The target is the molybdopterin synthase sulfur carrier subunit from Marinomonas: MAKIKVVYFASIKEMLGKDSEVIELDASLSVSDLKERLASQYAQPELASSKTKAAIDQEFARDGDIIDPLSVTEVAFFPPVTGG

The starting binder is an antibody Fv: VH: EVQLQQSGPELVKPGASVKISCKASGYTFADHAMHWVKQSHGKSLEWVGYTFLLAAHAGYNQKFKSKATLTLDNSSRTAYMELRSLTSEDSAVYYCVRIKRSSSGRTTFYWGQGTTLTVSS VL: DIKMTQSPSSMYASLGERVTITCKASQGIDNVLSWFQQKPGKSPKTLIYRASNLNDGVPSRFSGSGSGQDYSLTISSLEYEDMGIYYCLQHLNKPYTFGAGTKLELK

In silico complex, binder last:
Amino acid sequence: MAKIKVVYFASIKEMLGKDSEVIELDASLSVSDLKERLASQYAQPELASSKTKAAIDQEFARDGDIIDPLSVTEVAFFPPVTGG
Amino acid sequence: EVQLQQSGPELVKPGASVKISCKASGYTFADHAMHWVKQSHGKSLEWVGYTFLLAAHAGYNQKFKSKATLTLDNSSRTAYMELRSLTSEDSAVYYCVRIKRSSSGRTTFYWGQGTTLTVSS
Amino acid sequence: DIKMTQSPSSMYASLGERVTITCKASQGIDNVLSWFQQKPGKSPKTLIYRASNLNDGVPSRFSGSGSGQDYSLTISSLEYEDMGIYYCLQHLNKPYTFGAGTKLELK
Repeated sequence: MAKIKVVYFASIKEMLGKDSEVIELDASLSVSDLKERLASQYAQPELASSKTKAAIDQEFARDGDIIDPLSVTEVAFFPPVTGG
Repeated sequence: EVQLQQSGPELVKPGASVKISCKASGYTFADHAMHWVKQSHGKSLEWVGYTFLLAAHAGYNQKFKSKATLTLDNSSRTAYMELRSLTSEDSAVYYCVRIKRSSSGRTTFYWGQGTTLTVSS
Repeated sequence: DIKMTQSPSSMYASLGERVTITCKASQGIDNVLSWFQQKPGKSPKTLIYRASNLNDGVPSRFSGSGSGQDYSLTISSLEYEDMGIYYCLQHLNKPYTFGAGTKLELK
């Protein structure tokens, strides 16, 4: 069982009413799996959207990328930059 | 290969502002945060803050929030740190740093060569 | 902010001597700690990442240990090229914080 910090920026932070939390993971999971877990926990289905961007340890992450709780310390979720 | 090339040394007067640049190559600039570190008196190291273009976010050490402004220009792959209202306390070597964590947990630090700022009265 | 207390601030040591430098964090940092060596006029160079992992190209006489709040860097047998300043960095929580540095000089 390992802990990671989840950080929320911009509208995601406002949607959840917090800027960060620590969660416990007992196994690796994909970014999309973590999105779905948090979307269910907060009853916020938009959080699981593919438009919700993620970063692992301050590096861009795709929905299929794996979060290994033994090597990852921080995951961030944020909205897309429009116009791009 | 990853390279961070910083602008040259600066000699400025108290009260002025300066903008230090850090040009990145060898990786996808927009996908990674850029960190800044101040080294005072050739020894003391302090984390200033970071920018992360993809998240449209800049985070600051509270100590530097009123002193520094961190920005990015993706088209030129250049990070900037602007320091304002300069005093002798701002004389230091400033580094840009990319911190990369691999999936295996390896952490790699890529440092710029440093920019010496001298504020002389 | 997590305070990193690094000891000693400076030391003299002889060739072949075992050298130990310590960093104590004001709270647990989950081994998210790196050790650096800096030579005059150069950028810091990573020796150890994640408390105990030797970075590529770093001689095996360097090792890192510790957990929780207490961390150490050890040079098993000091060499001429090991002179310089050593730093720890916790990069678990922002603001990231460095130890004050240890200047290592040859006796």

The site centers on a target loop running from Asp57 to Phe60. VH Asp31 and Ala33 pair with its backbone, while VH His35 and VL Tyr96 hydrogen bond to its Gln58. On one side, CDR-H2 covers target Phe9 and Phe78; on the other, VL meets the more polar stretch from target Leu70 to Glu74. Numbering is sequential along each chain rather than by an antibody scheme. All structures and outcomes here are computed predictions, not laboratory measurements.

The first step swaps VH Leu54 to Ile in CDR-H2, which would probably improve binding. Both residues lie against target Phe60 and Phe78, and nearby VH Phe52 actually loses its contact with the latter. Branching closer to the backbone may suit this aromatic surface, but the contacts alone don't explain the gain. The isoleucine is carried forward.

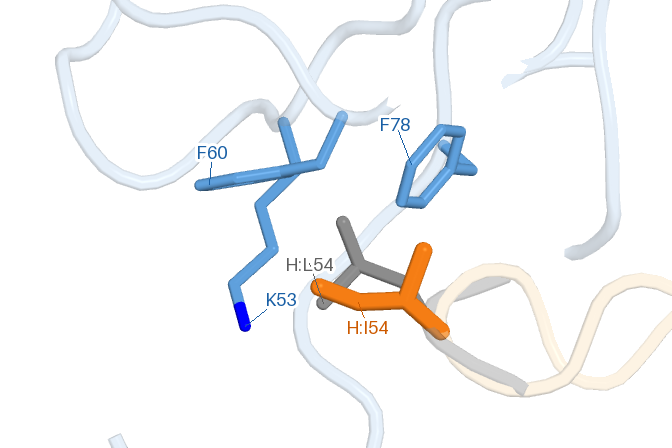
VH Leu54 to Ile beside target Phe60 and Phe78, with the old side chain gray, the new one orange and target residues blue. Only one of the repeated predictions is pictured each time, with dashes for its possible hydrogen bonds; the text counts only contacts that most of the models share.

If VH Asp31 to Gly and VH Ala55 to Val are engineered in, the target is predicted to find the Fv a far looser partner. The aspartate, in CDR-H1, holds target Phe60, and the alanine, in CDR-H2, sits against target Phe9 and Phe78. The variant cannot be placed reliably, so there are no new contacts to read. Glycine may loosen its loop, or valine may crowd the rings. Neither swap is kept.

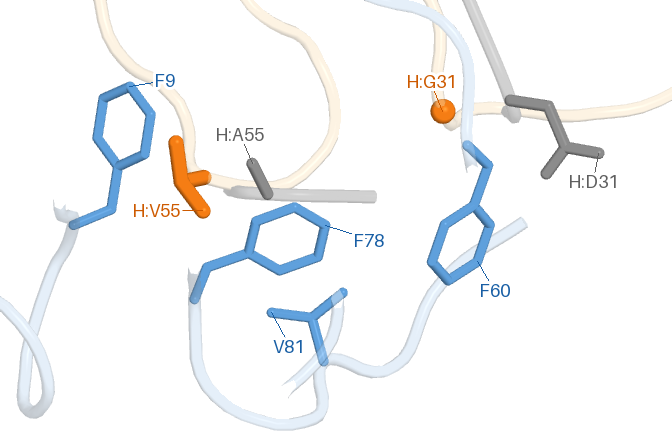
VH Asp31 to Gly and VH Ala55 to Val, with target Phe9, Phe60 and Phe78.

Swapping VH Ile99 to Pro in CDR-H3 and VL Lys94 to Arg in CDR-L3 leaves a much stronger predicted binder. Proline only grazes target Asp57 and Gln58, where isoleucine had no steady contact. Arginine keeps the salt bridge to target Glu74, though it approaches the like charge of target Lys5.

The larger change is along CDR-H3. VH Lys100 and Arg101 give up their salt bridges, and the latter also loses a hydrogen bond to target Thr73. Instead, VH Arg101 lies against target Ile56 and bonds through its backbone to target Glu59, while VH Thr107 hydrogen bonds to target Asp57. Proline may favor a better-fitting loop shape, but the swaps cannot be credited separately. Both stay.

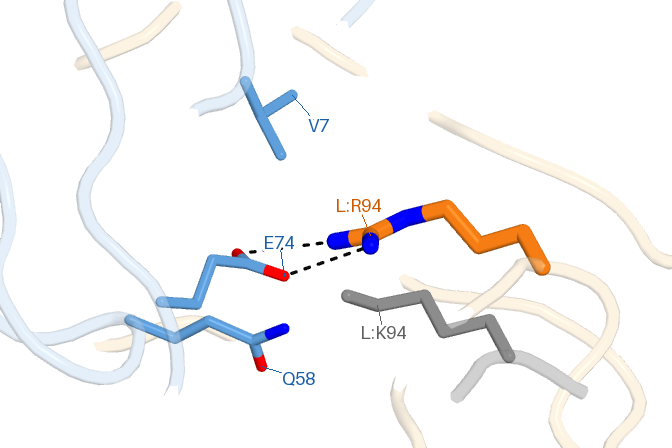
VL Lys94 to Arg, with target Val7, Gln58 and Glu74.

If VH Ala56 to Glu were made in CDR-H2, binding would probably be about the same. Alanine just brushes target Val81, and the longer glutamate rests against it. That extra contact seems to buy little, perhaps because a hydrophobic neighbor offers the charge nothing. Alanine remains.

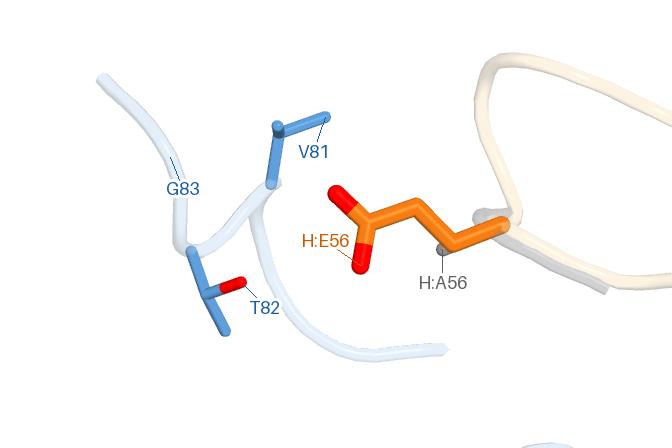
VH Ala56 to Glu near target Val81, Thr82 and Gly83.

With VH Pro99 to Tyr, the target is expected to find a much looser partner. The ring presses on target Asp57 and Gln58 more fully than proline does, but the recent CDR-H3 contacts come undone. VH Arg101 returns to its salt bridge with target Asp57, and VH Thr107 loses its hydrogen bond there. Loop shape apparently matters more here than direct contact, and proline stays.

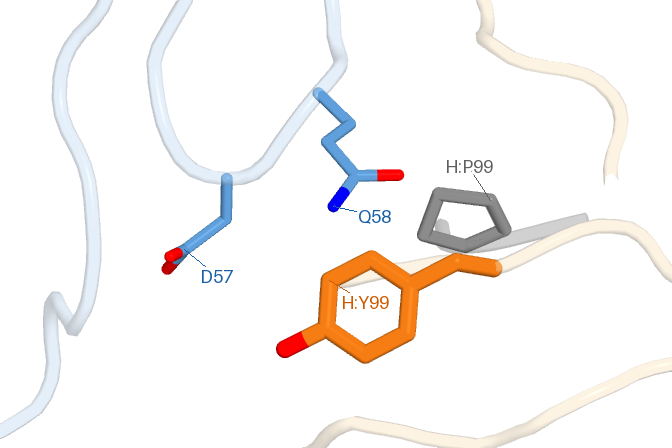
VH Pro99 to Tyr beside target Asp57 and Gln58.

VH Asp31 to Ser leaves a binder predicted to be about equally good. Serine no longer leans on target Phe60 but preserves the hydrogen bond between their backbones, which suggests that the main chain does the useful work. The best design so far keeps aspartate.

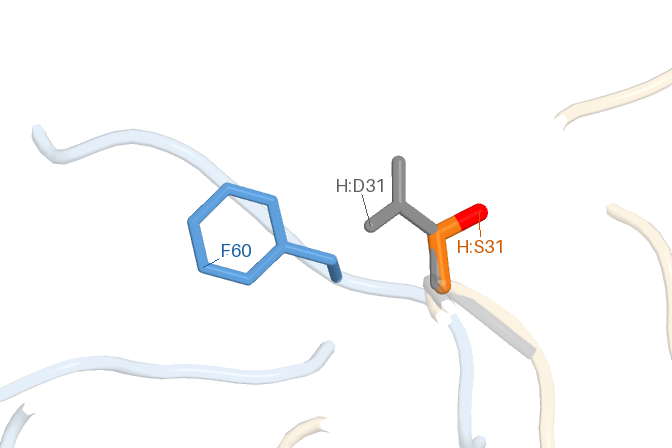
VH Asp31 to Ser next to target Phe60.

If VH His32 to Leu and VH Ile54 to Gly were made together, binding would probably be badly compromised. In CDR-H1, leucine keeps histidine's contact with target Glu59 and adds target Phe60. Glycine, lacking a side chain, leaves that ring and only skims target Phe78. VH Phe29 and Phe52 pick up aromatic contacts, but VH Asp31 and Ala33 lose their backbone pairing, for which the new packing seems a poor substitute. Both swaps are dropped.

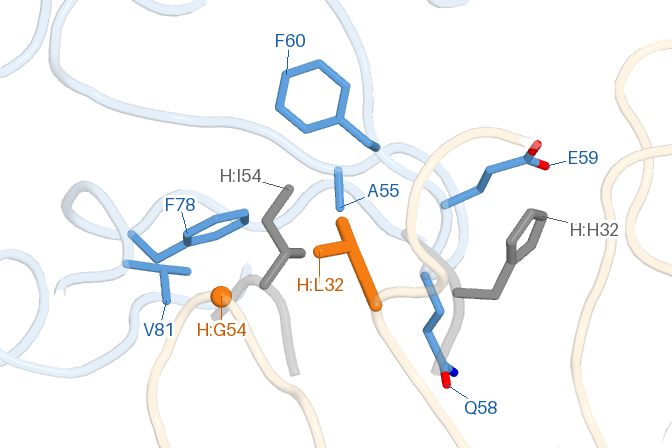
VH His32 to Leu and VH Ile54 to Gly, with target Gln58, Glu59, Phe60 and Phe78.

Taking VH Ile54 back to Leu gives the target a far looser predicted partner. Leucine still touches target Phe60 and Phe78, and VH Phe52 regains the latter. Across the interface, however, VL framework residue Tyr49 loses its hydrogen bonds to target Asp57 and Thr73. A small difference in shape may alter how the whole Fv sits. Isoleucine is retained.

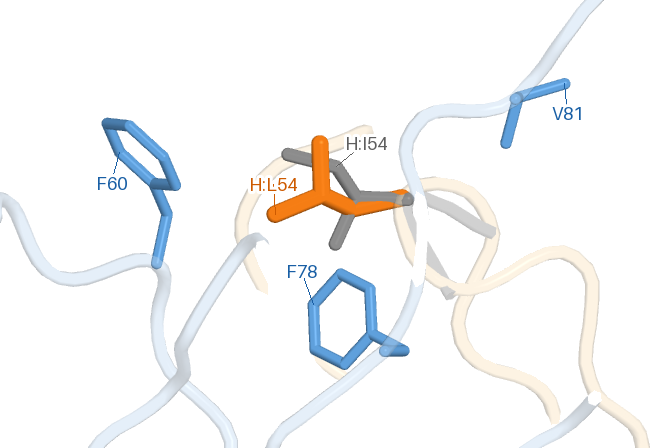
VH Ile54 to Leu beside target Phe60, Phe78 and Val81.

The next step, VL Asp30 to Tyr with VL Asn93 to Asp, leaves a stronger predicted binder. In CDR-L1, tyrosine gives up a salt bridge to target Lys3 but lies along that lysine and reaches target Val22. In CDR-L3, aspartate turns a hydrogen bond with target Lys5 into a salt bridge. Either the broader nonpolar contact or the new charge pair could be responsible, and both join the best design so far.

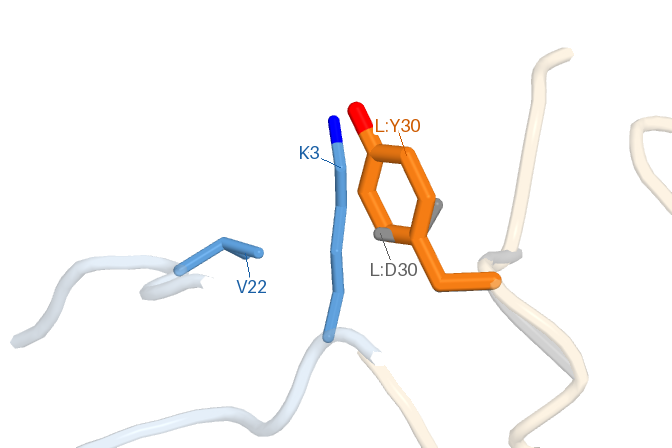
VL Asp30 to Tyr, with target Lys3 and Val22.

If VL Val32 to Phe and VL Arg50 to Tyr were made, binding would probably suffer greatly. The CDR-L1 valine rests on target Thr73, and phenylalanine spreads onto target Ser71 and Val72 as well. The CDR-L2 arginine bonds to the target backbone at Lys3 and Pro69, whereas tyrosine bonds at Leu70. Meanwhile VL Tyr30 loses target Lys3, and VH Thr107 loses target Asp57. The added rings may be too bulky for this snug region, and neither is kept.

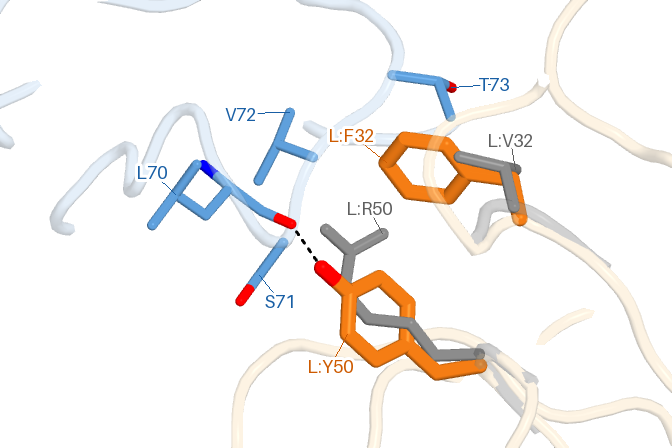
VL Val32 to Phe and VL Arg50 to Tyr near target Leu70 to Thr73, with the old binder laid onto the new pose.

If VH Phe52 to Ile and VL Leu92 to Phe are introduced, the target is predicted to find the Fv a much looser partner. In CDR-H2, isoleucine abandons the ring's contacts with target Ala55 and Gln58 for target Phe9. In CDR-L3, phenylalanine preserves leucine's hold on target Lys5 and adds target Val22, but VL Tyr49 and His91 lose packing against target Asp57 and Thr73, respectively. Contact at the rim may not repay losses near the center. The pair is set aside.

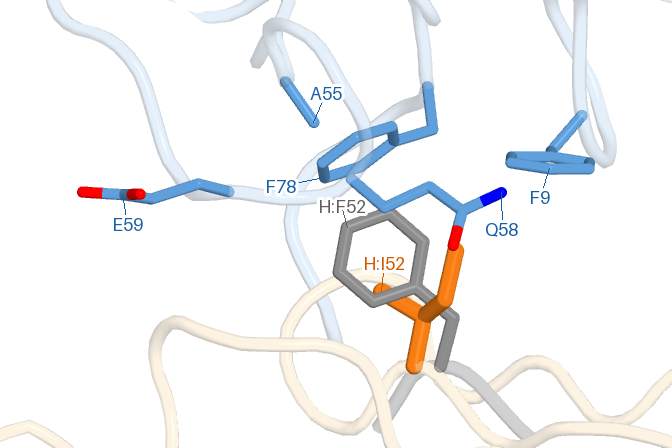
VH Phe52 to Ile among target Phe9, Ala55, Gln58 and Phe78.

VH Thr107 to Ser with VL Asn53 to Gln leaves predicted binding about where it was. Serine reproduces threonine's hydrogen bond and packing at target Asp57, so the hydroxyl seems sufficient. In CDR-L2, glutamine keeps the bond to the backbone of target Leu70 and also touches target Ser71. Each swap preserves its polar group, and neither is adopted.

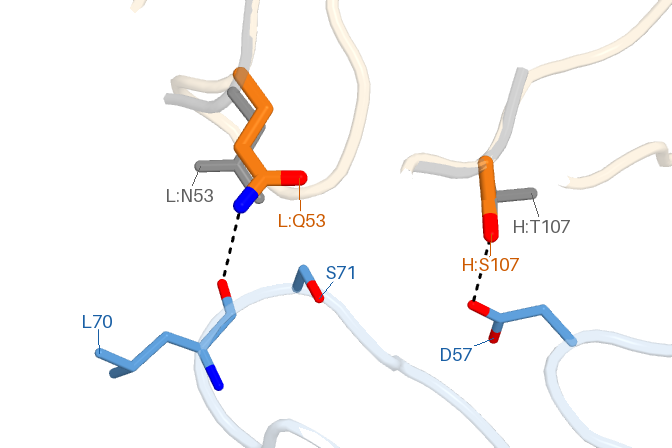
VH Thr107 to Ser and VL Asn53 to Gln, with target Asp57, Leu70 and Ser71.

If VL Tyr30 to Phe were made, binding would probably be essentially untouched. The ring still covers target Lys3 and Val22, and VL Arg50 adds a contact with target Leu70. The hydroxyl looks dispensable, though the best design so far keeps tyrosine.

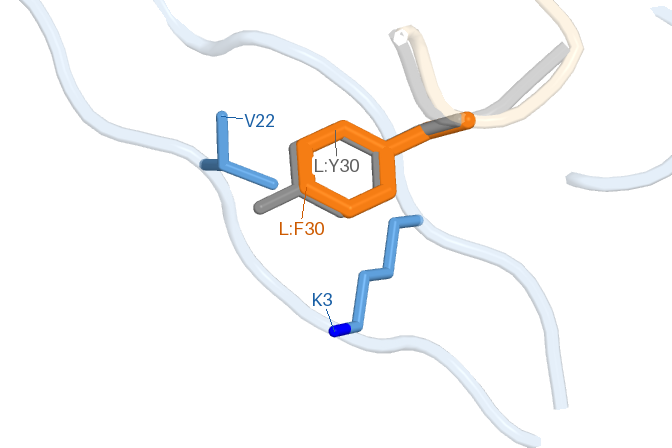
VL Tyr30 to Phe beside target Lys3 and Val22.

With VH Pro99 to Arg and VL Tyr96 to Glu, the target is expected to find a looser partner. Arginine lies against target Gln58, which proline only grazes, and VH Arg101 trades packing on target Glu59 for a bond to the backbone of target Ile56. In CDR-L3, the shorter glutamate loses tyrosine's hydrogen bond to target Gln58 and brings negative charge toward an acidic loop. Either swap could carry the cost, and both are dropped.

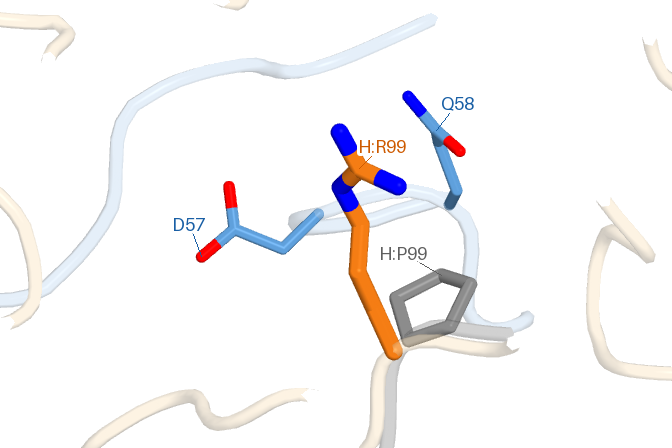
VH Pro99 to Arg near target Asp57 and Gln58.

VL Tyr30 to Ser leaves a weaker predicted binder. Serine still touches target Lys3 but falls short of target Val22. Since phenylalanine is tolerated, the ring's reach and nonpolar surface are probably what count. Tyrosine stays.

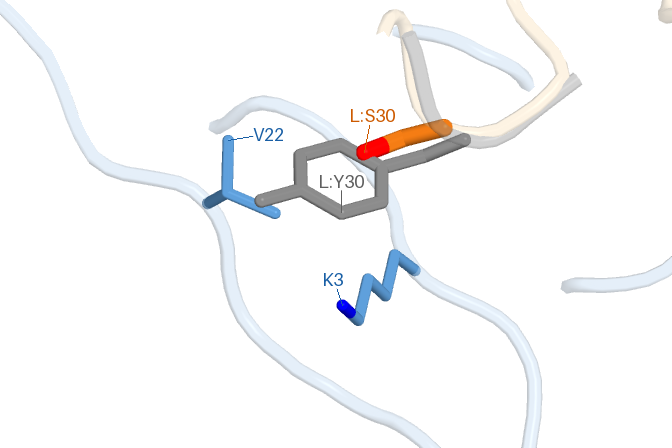
VL Tyr30 to Ser, with target Lys3 and Val22.

The best design overall, predicted to bind far better than the start, carries VH Leu54 to Ile, VH Ile99 to Pro, VL Asp30 to Tyr, VL Asn93 to Asp and VL Lys94 to Arg: VH: EVQLQQSGPELVKPGASVKISCKASGYTFADHAMHWVKQSHGKSLEWVGYTFLIAAHAGYNQKFKSKATLTLDNSSRTAYMELRSLTSEDSAVYYCVRPKRSSSGRTTFYWGQGTTLTVSS VL: DIKMTQSPSSMYASLGERVTITCKASQGIYNVLSWFQQKPGKSPKTLIYRASNLNDGVPSRFSGSGSGQDYSLTISSLEYEDMGIYYCLQHLDRPYTFGAGTKLELK

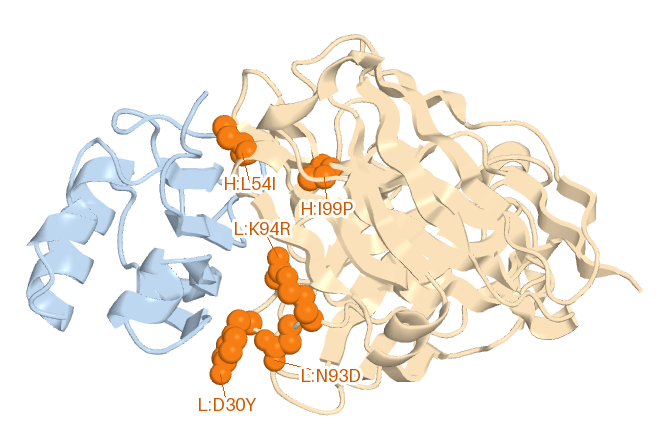
The final complex, with the target pale blue, the binder pale orange and side chains that differ from the start as orange spheres.

The predictions favor a binder that holds the target's Asp57 to Phe60 loop with well-placed hydrogen bonds: backbone pairing from VH positions 31 and 33, VH His35 and VL Tyr96 on target Gln58, and hydroxyls at VH 107 and VL 49 on target Asp57. Proline is preferred at VH 99, apparently for the shape it gives CDR-H3. Over the target's aromatic patch, they favor isoleucine at VH 54, even over leucine, alongside VH Phe52 and the small VH Ala55. On the VL side, they favor an aromatic ring at 30 across target Lys3 and Val22. VL Asp93 and Arg94 complement target Lys5 and Glu74, although neither is tested alone.

The predictions argue against tyrosine at VH 99 and serine at VL 30. Less certainly, because the swaps come in pairs, they discourage glycine at VH 31 or 54, large rings at VL 32, 50 or 92, and replacing VH Phe52 or VL Tyr96. Added local contact tends not to help when it disturbs the hydrogen bonds and packing that seat the rest of the Fv.